# Side chain by side chain: a minibinder for sigma-70

The target is RNA polymerase subunit sigma-70 from Pseudomonadota.

Target sequence: MSDTDPRAQIISLLPRLRRFAHGLTRDGQQADDLVQSACLKALERWHQYQADTNLASWMFRIVQTTWLDEYRARQRHKTDANSDALPEQTGEDGRQVVERRSELRAVRDALQRLPQDQREVLMLVTVDGLTYQEAAQALGIPAGTVMSRLARARIKLANALSGKGD

Starting minibinder: MIEFEDIDFDNLTPEELNEYMRELEKELSEHAKKHGENSPDGELFEKMRKVLRRFPKEVEFGDLTDTELFWLRILFLAFKKYLKEREQ

Here is the predicted structure of the unmutated complex.
């Protein structure tokens, strides 16, 4: 009955938080860990949530900043290996790789290779259904930036995938 | 033309996804013609149509792994919602 319990409100968002986290981490297990960390931070910081604002945007912000903090920590500990390239696709779980599934791998690879800022807006607006203003609030960027990143993401996907059948 | 409401990402079954992707391919073809193949929007619609057409007819959508379904749903929504924004 009451939606004022912070745990109940956060639990209702879990499927949406998991989808967003999966888009950020590009790995379902890492996404679960990220959501767990973000939920713990949200409960610790619940007094900072302004009840007249969008809870989902606030939670998406916590997920995104938690991910960025982890990314920054990894960059500080990165050795002098010559790789400053995008994360390489590690070997997939071999159980699911089948030669006939090359188009499905291409889709996953194209989405995973999107720049992070483009993937974030795709996950919030296209997948989760936030308005441009709600996504802008979650990411701390102008709404026009959300629109331009989304447009670029769609173009990049179409370009990357339309050339695969040479 | 089929009008799509907000699609529930988590409840989009593989069979529904297959049907919706085939419908989207047709819609993209129609809109590419309306905008002209040489216009920026027409070129993009045609690229999106070609992407959707490359899925083999014998790919068993019921055999998709959860990971494959996750990314394929995202691709479909990206193209579908772009088309909706550009409808006249």
């Amino acid at each position: 009955m009451s939606d004022t319990d912070p745990r109940a409100q956060i639990i209702s968002l879990l499927p949406r938080l998991r989808r967003f986290a999966h888009g950020l981490t590009r790995d379902g297990q890492q996404a679960d860990d990220l959501v767990q960390s973000a939920c713990l931070k949200a409960l610790e910081r619940w007094h900072q949530y302004q009840a007249d604002t969008n809870l989902a945007s606030w939670m998406f912000r916590i997920v995104q900043t938690t991910w960025l903090d982890e990314y920054r920590a990894r960059q500080r500990h990165k050795t002098d290996a010559n790789s400053d390239a995008l994360p390489e696709q590690t070997g997939e779980d071999g159980r699911q790789v089948v030669e006939r599934r090359s188009e499905l791998r291409a889709v996953r690879d194209a989405l995973q290779r999107l720049p992070q800022d483009q993937r974030e807006v795709l996950m919030l607006v296209t997948v989760d259904g936030l308005t441009y203003q709600e996504a802008a609030q979650a990411l701390g960027i102008p709404a026009g930036t959300v629109m331009s990143r989304l447009a670029r993401a769609r173009i990049k996907l179409a370009n990357a995938l339309s050339g695969k059948g040479d | 033309m089929i009008e799509f409401e907000d699609i529930d990402f988590d409840n989009l079954t593989p069979e529904e996804l297959n049907e919706y992707m085939r419908e989207l391919e047709k819609e993209l073809s129609e809109h590419a013609k309306k905008h002209g193949e040489n216009s920026p929007d027409g070129e993009l619609f045609e690229k999106m149509r070609k992407v959707l057409r490359r899925f083999p007819k014998e790919v068993e959508f019921g055999d998709l792994t959860d990971t494959e379904l996750f990314w394929l749903r995202i691709l479909f929504l990206a193209f579908k919602k772009y088309l909706k924004e550009r409808e006249q």

Every structure and outcome here is a computer prediction, untested at the bench.

## The binder's early loop and contact helices

The first variant changes D to E at position 10, in a loop, and F to Y at position 55, in helix 2. The binder's D10 forms a salt bridge with target R19, while its F55 rests against target E103, L104 and V107.

Computed binding goes down sharply, and the binder can no longer be placed reliably, so both changes are dropped. Tyrosine's hydroxyl may be unwelcome beside nonpolar residues, but the longer acid at position 10 could also be responsible.

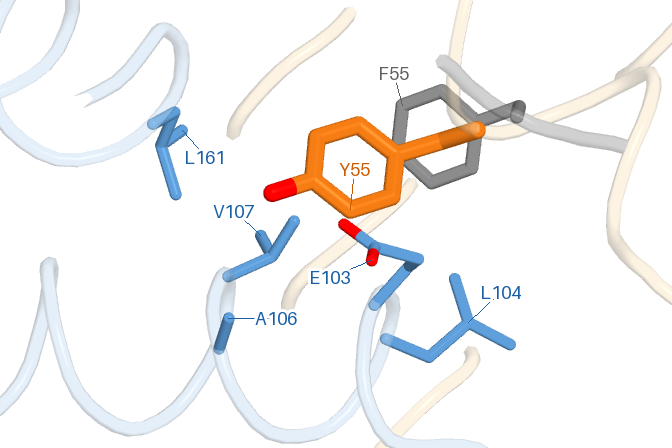
F to Y at position 55 near target E103, L104 and V107, with the old side chain in gray, the new one in orange and target residues in blue. In every panel, a dashed line is a polar contact in that particular model; some don't hold up in repeat predictions, and the text doesn't count them.

Next comes K to S at position 81, in helix 3, where the lysine lies against target T126 and hydrogen bonds to its backbone.

This variant scores above the starting design and becomes the parent sequence, the one on which further changes are made. S81 hydrogen bonds to target R154. A small, neutral hydroxyl plausibly makes a better neighbor for that arginine than another positive charge does.

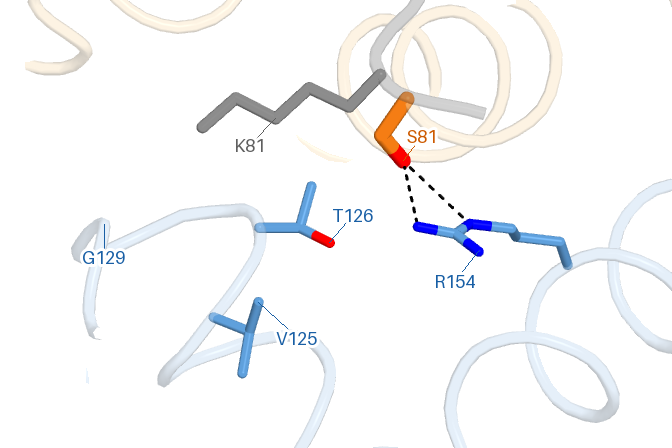
K to S at position 81, with target T126 and R154.

F to K at position 61 arrives together with L to F at position 77. The binder's F61 has no consistent partner, and its L77 only grazes target T126 and V127.

The result is a better predicted binder, and both changes are kept. K61 reaches target R100, F77 settles against target V127, and S81 adds contact with target T126, although the binder's M48 and I74 lose touch with target A158 and L122, respectively. The larger ring may fill spare room beside V127, but either change could account for the gain.

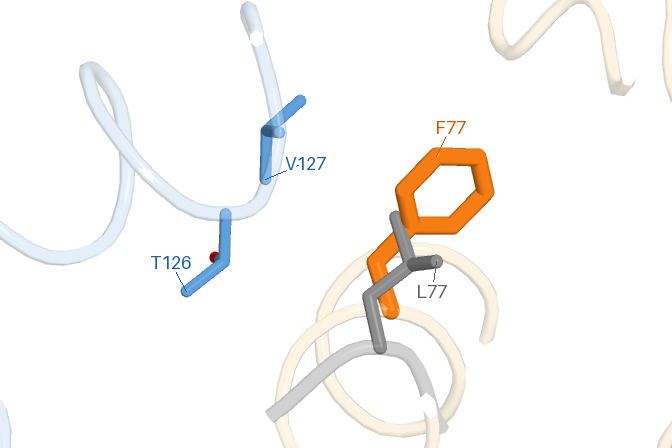
L to F at position 77, beside target T126 and V127.

Another variant changes only F to S at position 55, replacing the ring that sits by target E103, L104 and V107.

It scores far below the parent sequence, with no dependable bound arrangement, and is discarded. This time the loss belongs to a single position. Serine is probably too small and polar to cover the hydrophobic patch under the phenylalanine.

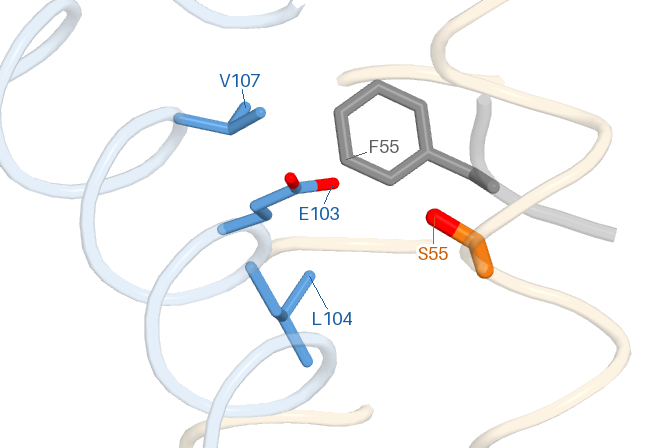
F to S at position 55, facing target E103, L104 and V107.

## Charged contacts at target E103 and R19

F to L at position 4 is paired with R to Y at position 54. The binder's F4 just brushes target T126. Its R54 makes a salt bridge with target E103 and hydrogen bonds to the backbone of target L161 and K164.

This is a much poorer predicted binder, so the parent sequence stays. Y54 hydrogen bonds to E103 and touches target G165, but the salt bridge and backbone bonds are gone. L4 finds no lasting contact, and helix 3 loosens at positions 77, 78 and 81. Losing arginine's link between two parts of the target is a likely cause.

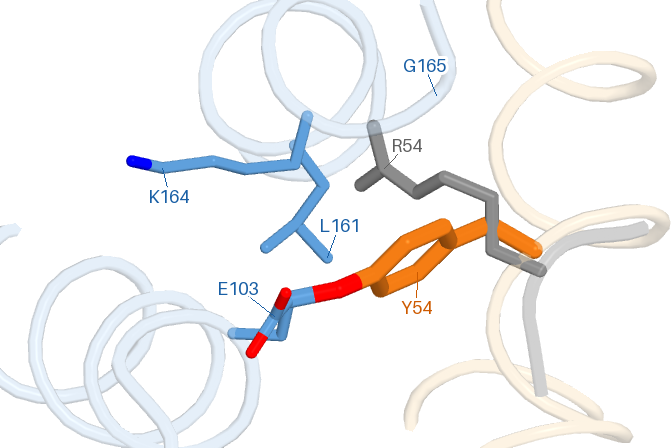
R to Y at position 54, among target E103, L161, K164 and G165.

Back in the loop, D to Y at position 10 replaces the acid that pairs with target R19.

Computed binding goes down, and the aspartate is retained. Y10 touches target S57 and V127 and hydrogen bonds to target Q64, while the binder's F9 comes away from R19. The new contacts apparently do not make up for the charge pair and the loop placement that goes with it.

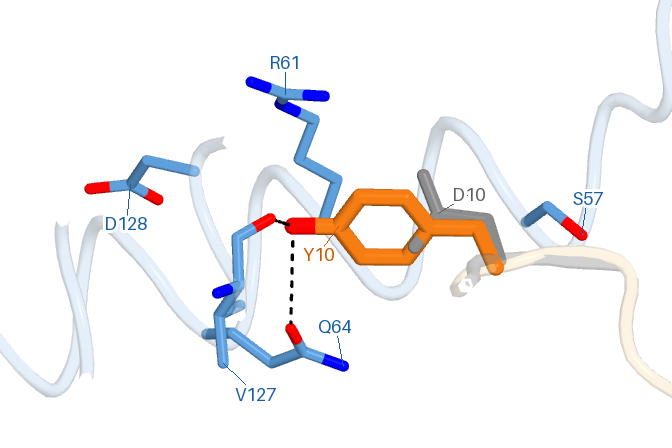
D to Y at position 10 near target S57, Q64 and V127, with the old binder superimposed on the new pose.

## Where helices 2 and 3 meet the target

The next variant combines L to V at position 44 with I to M at position 74. The binder's L44 leans on target I155, and its I74 nestles among target L111, M123 and V127.

The pair scores far below the parent sequence and is set aside. V44 still touches I155, and M74 keeps L111 and M123 but loses V127. Flexible methionine may fill this site less snugly than branched isoleucine, though such modest contact differences do not fully explain so large a fall.

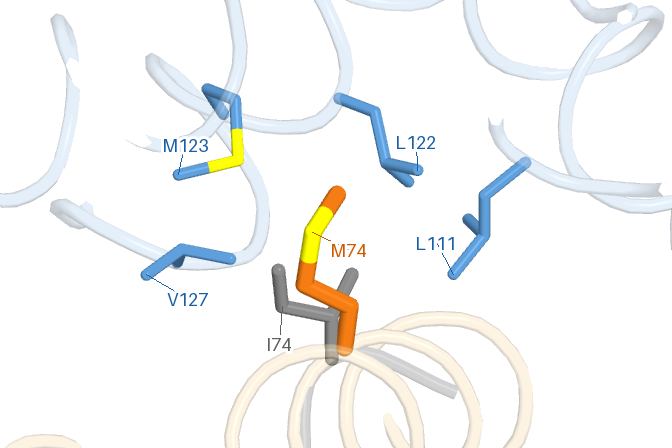
I to M at position 74, with target L111, L122, M123 and V127.

On helix 2, K to Y at position 47 comes with V to I at position 51. The lysine hydrogen bonds to target N159 and touches S162, and the valine sits against target L161 and S162.

Computed binding drops steeply, and neither change is kept. The model gives no trustworthy complex from which to read new contacts. One possibility is that the bulkier side chains crowd the target helix running alongside.

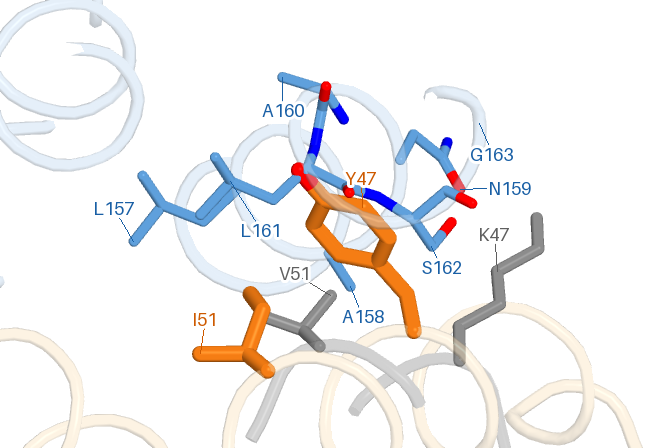
K to Y at position 47 and V to I at position 51 near target N159, L161 and S162, with the variant overlaid on the earlier design's pose.

W to N at position 71 puts a small amide in place of a broad ring system that spans target G23, R108, L111 and Q112.

The variant scores about level with the parent sequence, which keeps its tryptophan. N71 touches only L111, and the binder's F55, I74 and L75 also give up some packing. The contacts do not explain this tolerance, but it shows that a residue can touch a lot of surface without being essential to the prediction.

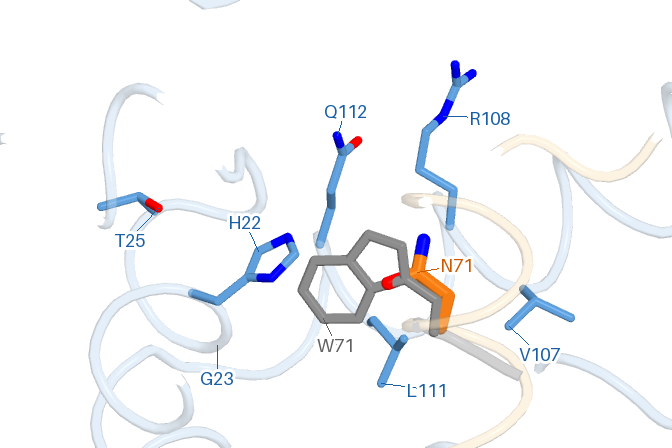
W to N at position 71, with target G23, R108, L111 and Q112.

R to L at position 54 is then tried alone, at the arginine that links target E103 to the backbone of target L161 and K164.

The leucine version is a far poorer predicted binder and is not carried forward. L54 still rests on E103 but makes none of the polar bonds. Tyrosine and leucine both preserve contact with that glutamate, which suggests that arginine's value lies in its charge and long hydrogen-bonding reach.

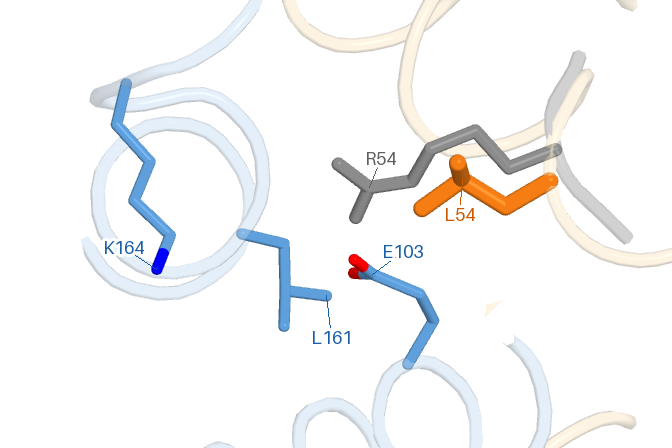
R to L at position 54, near target E103, L161 and K164.

## Along the face of helix 3

F to L at position 70 and E to K at position 85 alter opposite ends of the helix. The binder's F70 lies over target H22 and G23, while its E85 hydrogen bonds to target Y132 and forms a salt bridge with target R154.

Computed binding falls a long way, leaving no well-defined complex, and the parent sequence stands. Lysine would put a positive charge next to R154, so repulsion is a reasonable suspect, as is the missing ring at position 70.

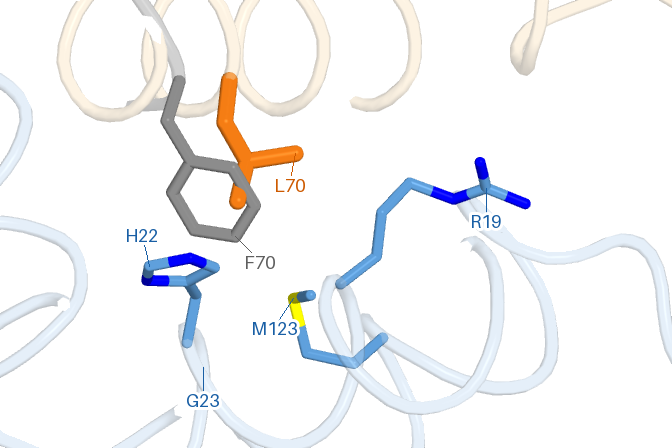
F to L at position 70, with target R19, H22, G23 and M123.

F to L at position 70 appears again, now with L to V at position 72. The phenylalanine covers target H22 and G23, whereas the binder's L72 only skims target L104 and V107.

This variant also scores far below the parent sequence and is dropped. L70 makes only glancing contact with target R19, as does V72 with L104, and the binder's V51, R54 and W71 lose contacts too. Both variants with L70 fare badly, hinting that a flat ring suits the surface over G23, though neither tests that change alone.

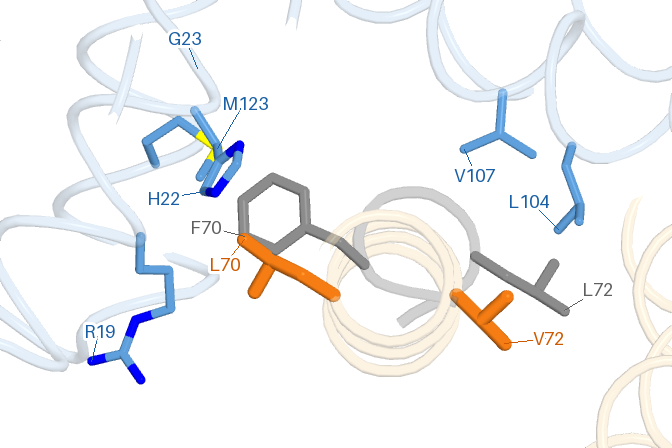
F to L at position 70 and L to V at position 72, with target H22, G23, L104 and V107.

Two tyrosines come next: T to Y at position 67 and F to Y at position 77. The threonine has only a light touch on target R108, and the phenylalanine rests on target V127.

Together they make a much poorer predicted binder, and neither is adopted. Y67 reaches target H22 and D27, and Y77 stays on V127. The contacts offer no clear explanation, although the added bulk at 67 or a hydroxyl near nonpolar surface at 77 might carry a cost.

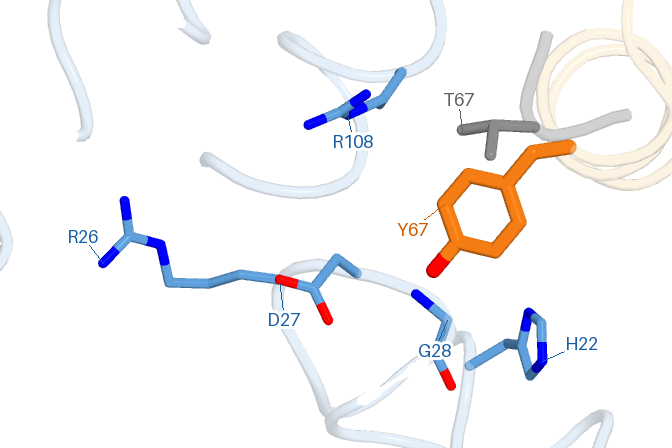
T to Y at position 67, near target H22, D27 and R108.

I to P at position 74 is combined with Y to L at position 82. The isoleucine contacts target L111, M123 and V127, and the tyrosine lies along target R154.

Computed binding goes down heavily, with no convincing placement on the target, and the variant is abandoned. Proline lacks the backbone NH that a helix needs for its hydrogen bonds, so it may distort helix 3 in the middle of the interface. Removing the ring beside R154 could add to the damage.

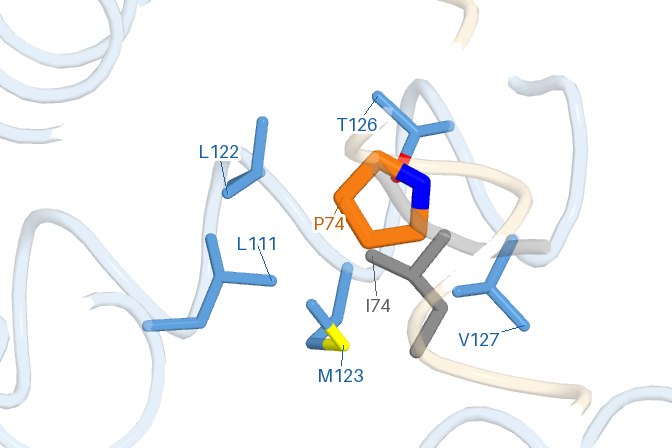
I to P at position 74, among target L111, M123 and V127.

## Loop and helix contacts with nonpolar patches

F to P at position 9 is tried with V to A at position 51. The binder's F9, in the early loop, touches target R19 and V127, and its V51 meets target L161 and S162.

The variant scores above the parent sequence and takes its place. P9 keeps both partners, and A51 keeps L161. The binder's K47, K50 and W71 gain contact with target A158, S162 and R26, respectively, while its F55 loses target L104. Proline may steady the loop, and alanine may let helix 2 sit closer, but their contributions cannot be separated.

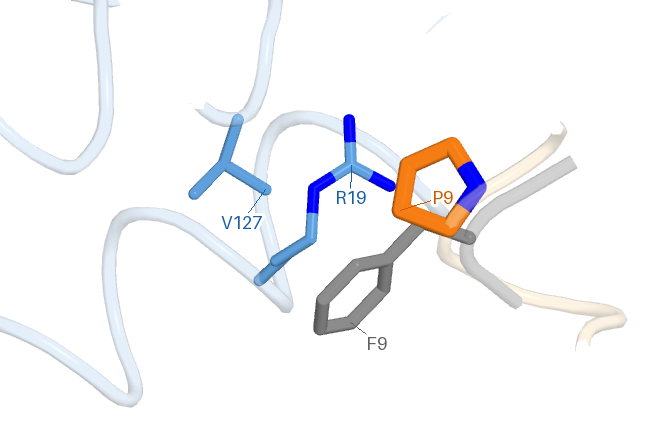
F to P at position 9, beside target R19 and V127.

From this new parent sequence, F to I at position 70 is paired with A to R at position 78. The phenylalanine touches target H22. The alanine tucks against target L122, and its backbone hydrogen bonds to target R154.

The outcome is a far poorer predicted binder with no reliable docked position, so both changes are rejected. Arginine probably struggles to fit an alanine-sized space beside another positive charge, and the ring at position 70 is missing again as well.

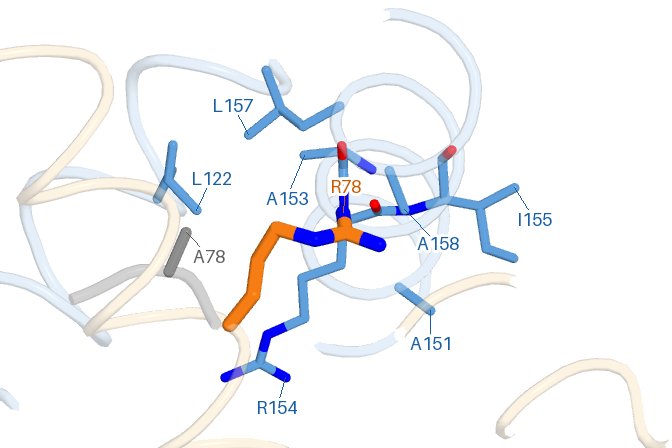
A to R at position 78 near target L122, R154 and L157, with the variant overlaid on the earlier design's pose.

L to F at position 64 and I to Y at position 74 both introduce rings. The leucine, in a loop, rests on target L104, and the isoleucine sits among target L111, M123 and V127.

Computed binding goes down, and the parent sequence is unchanged. Both new residues keep the old partners, and some packing is added nearby, but the binder's D63 loses its backbone hydrogen bond to target R101 and its W71 leaves target R26. The larger side chains may fit only by shifting their neighbors.

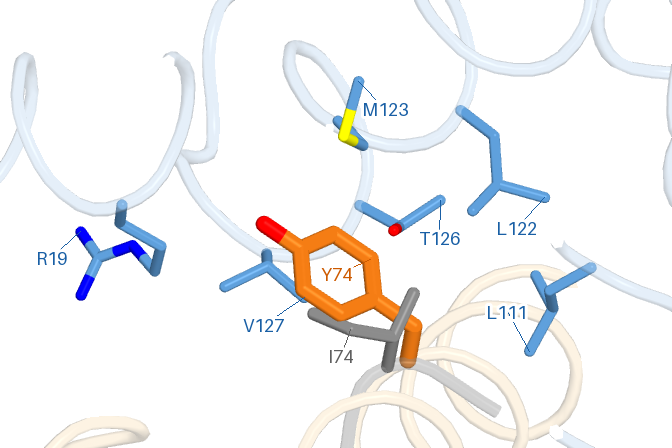
I to Y at position 74, with target L111, M123 and V127.

## The whole interface

The best design comes from the variant with F to P at position 9 and V to A at position 51. It also inherits F to K at position 61, L to F at position 77 and K to S at position 81. It scores far above the starting design, and its interface is predicted with confidence.

Final sequence: MIEFEDIDPDNLTPEELNEYMRELEKELSEHAKKHGENSPDGELFEKMRKALRRFPKEVEKGDLTDTELFWLRILFFAFKSYLKEREQ

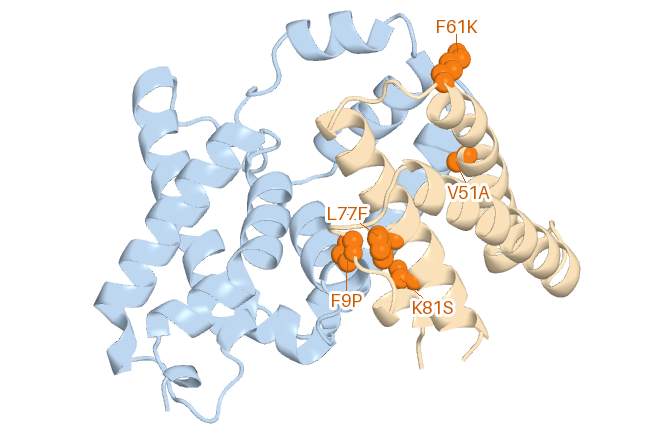
The final complex, with the target in pale blue, the binder in pale orange and side chains that differ from the start as orange spheres.

For this target, the predictions favor a closely fitted hydrophobic center. That means phenylalanine at binder position 55 against target V107, isoleucine at 74 among target L111, M123 and V127, and probably phenylalanines at 70 and 77, by target H22 and V127. The binder's L75 and F79 extend this surface but are never varied, while its W71 can give way to asparagine with little effect.

Around that center, the predictions favor complementary polar groups: arginine at binder position 54 for target E103 and the L161 backbone, aspartate at 10 for target R19, and serine at 81 for target R154. Single changes support each of these. Glutamate at 85, alanines at 51 and 78, and proline at 9 also look suitable, though that evidence comes from paired changes.

The clearest things to avoid, as modelled, are removing the charges at 10 or 54 and putting a small polar residue at 55. The paired changes also caution against proline within helix 3, positive charge near target R154, and extra bulk where the helices already sit close.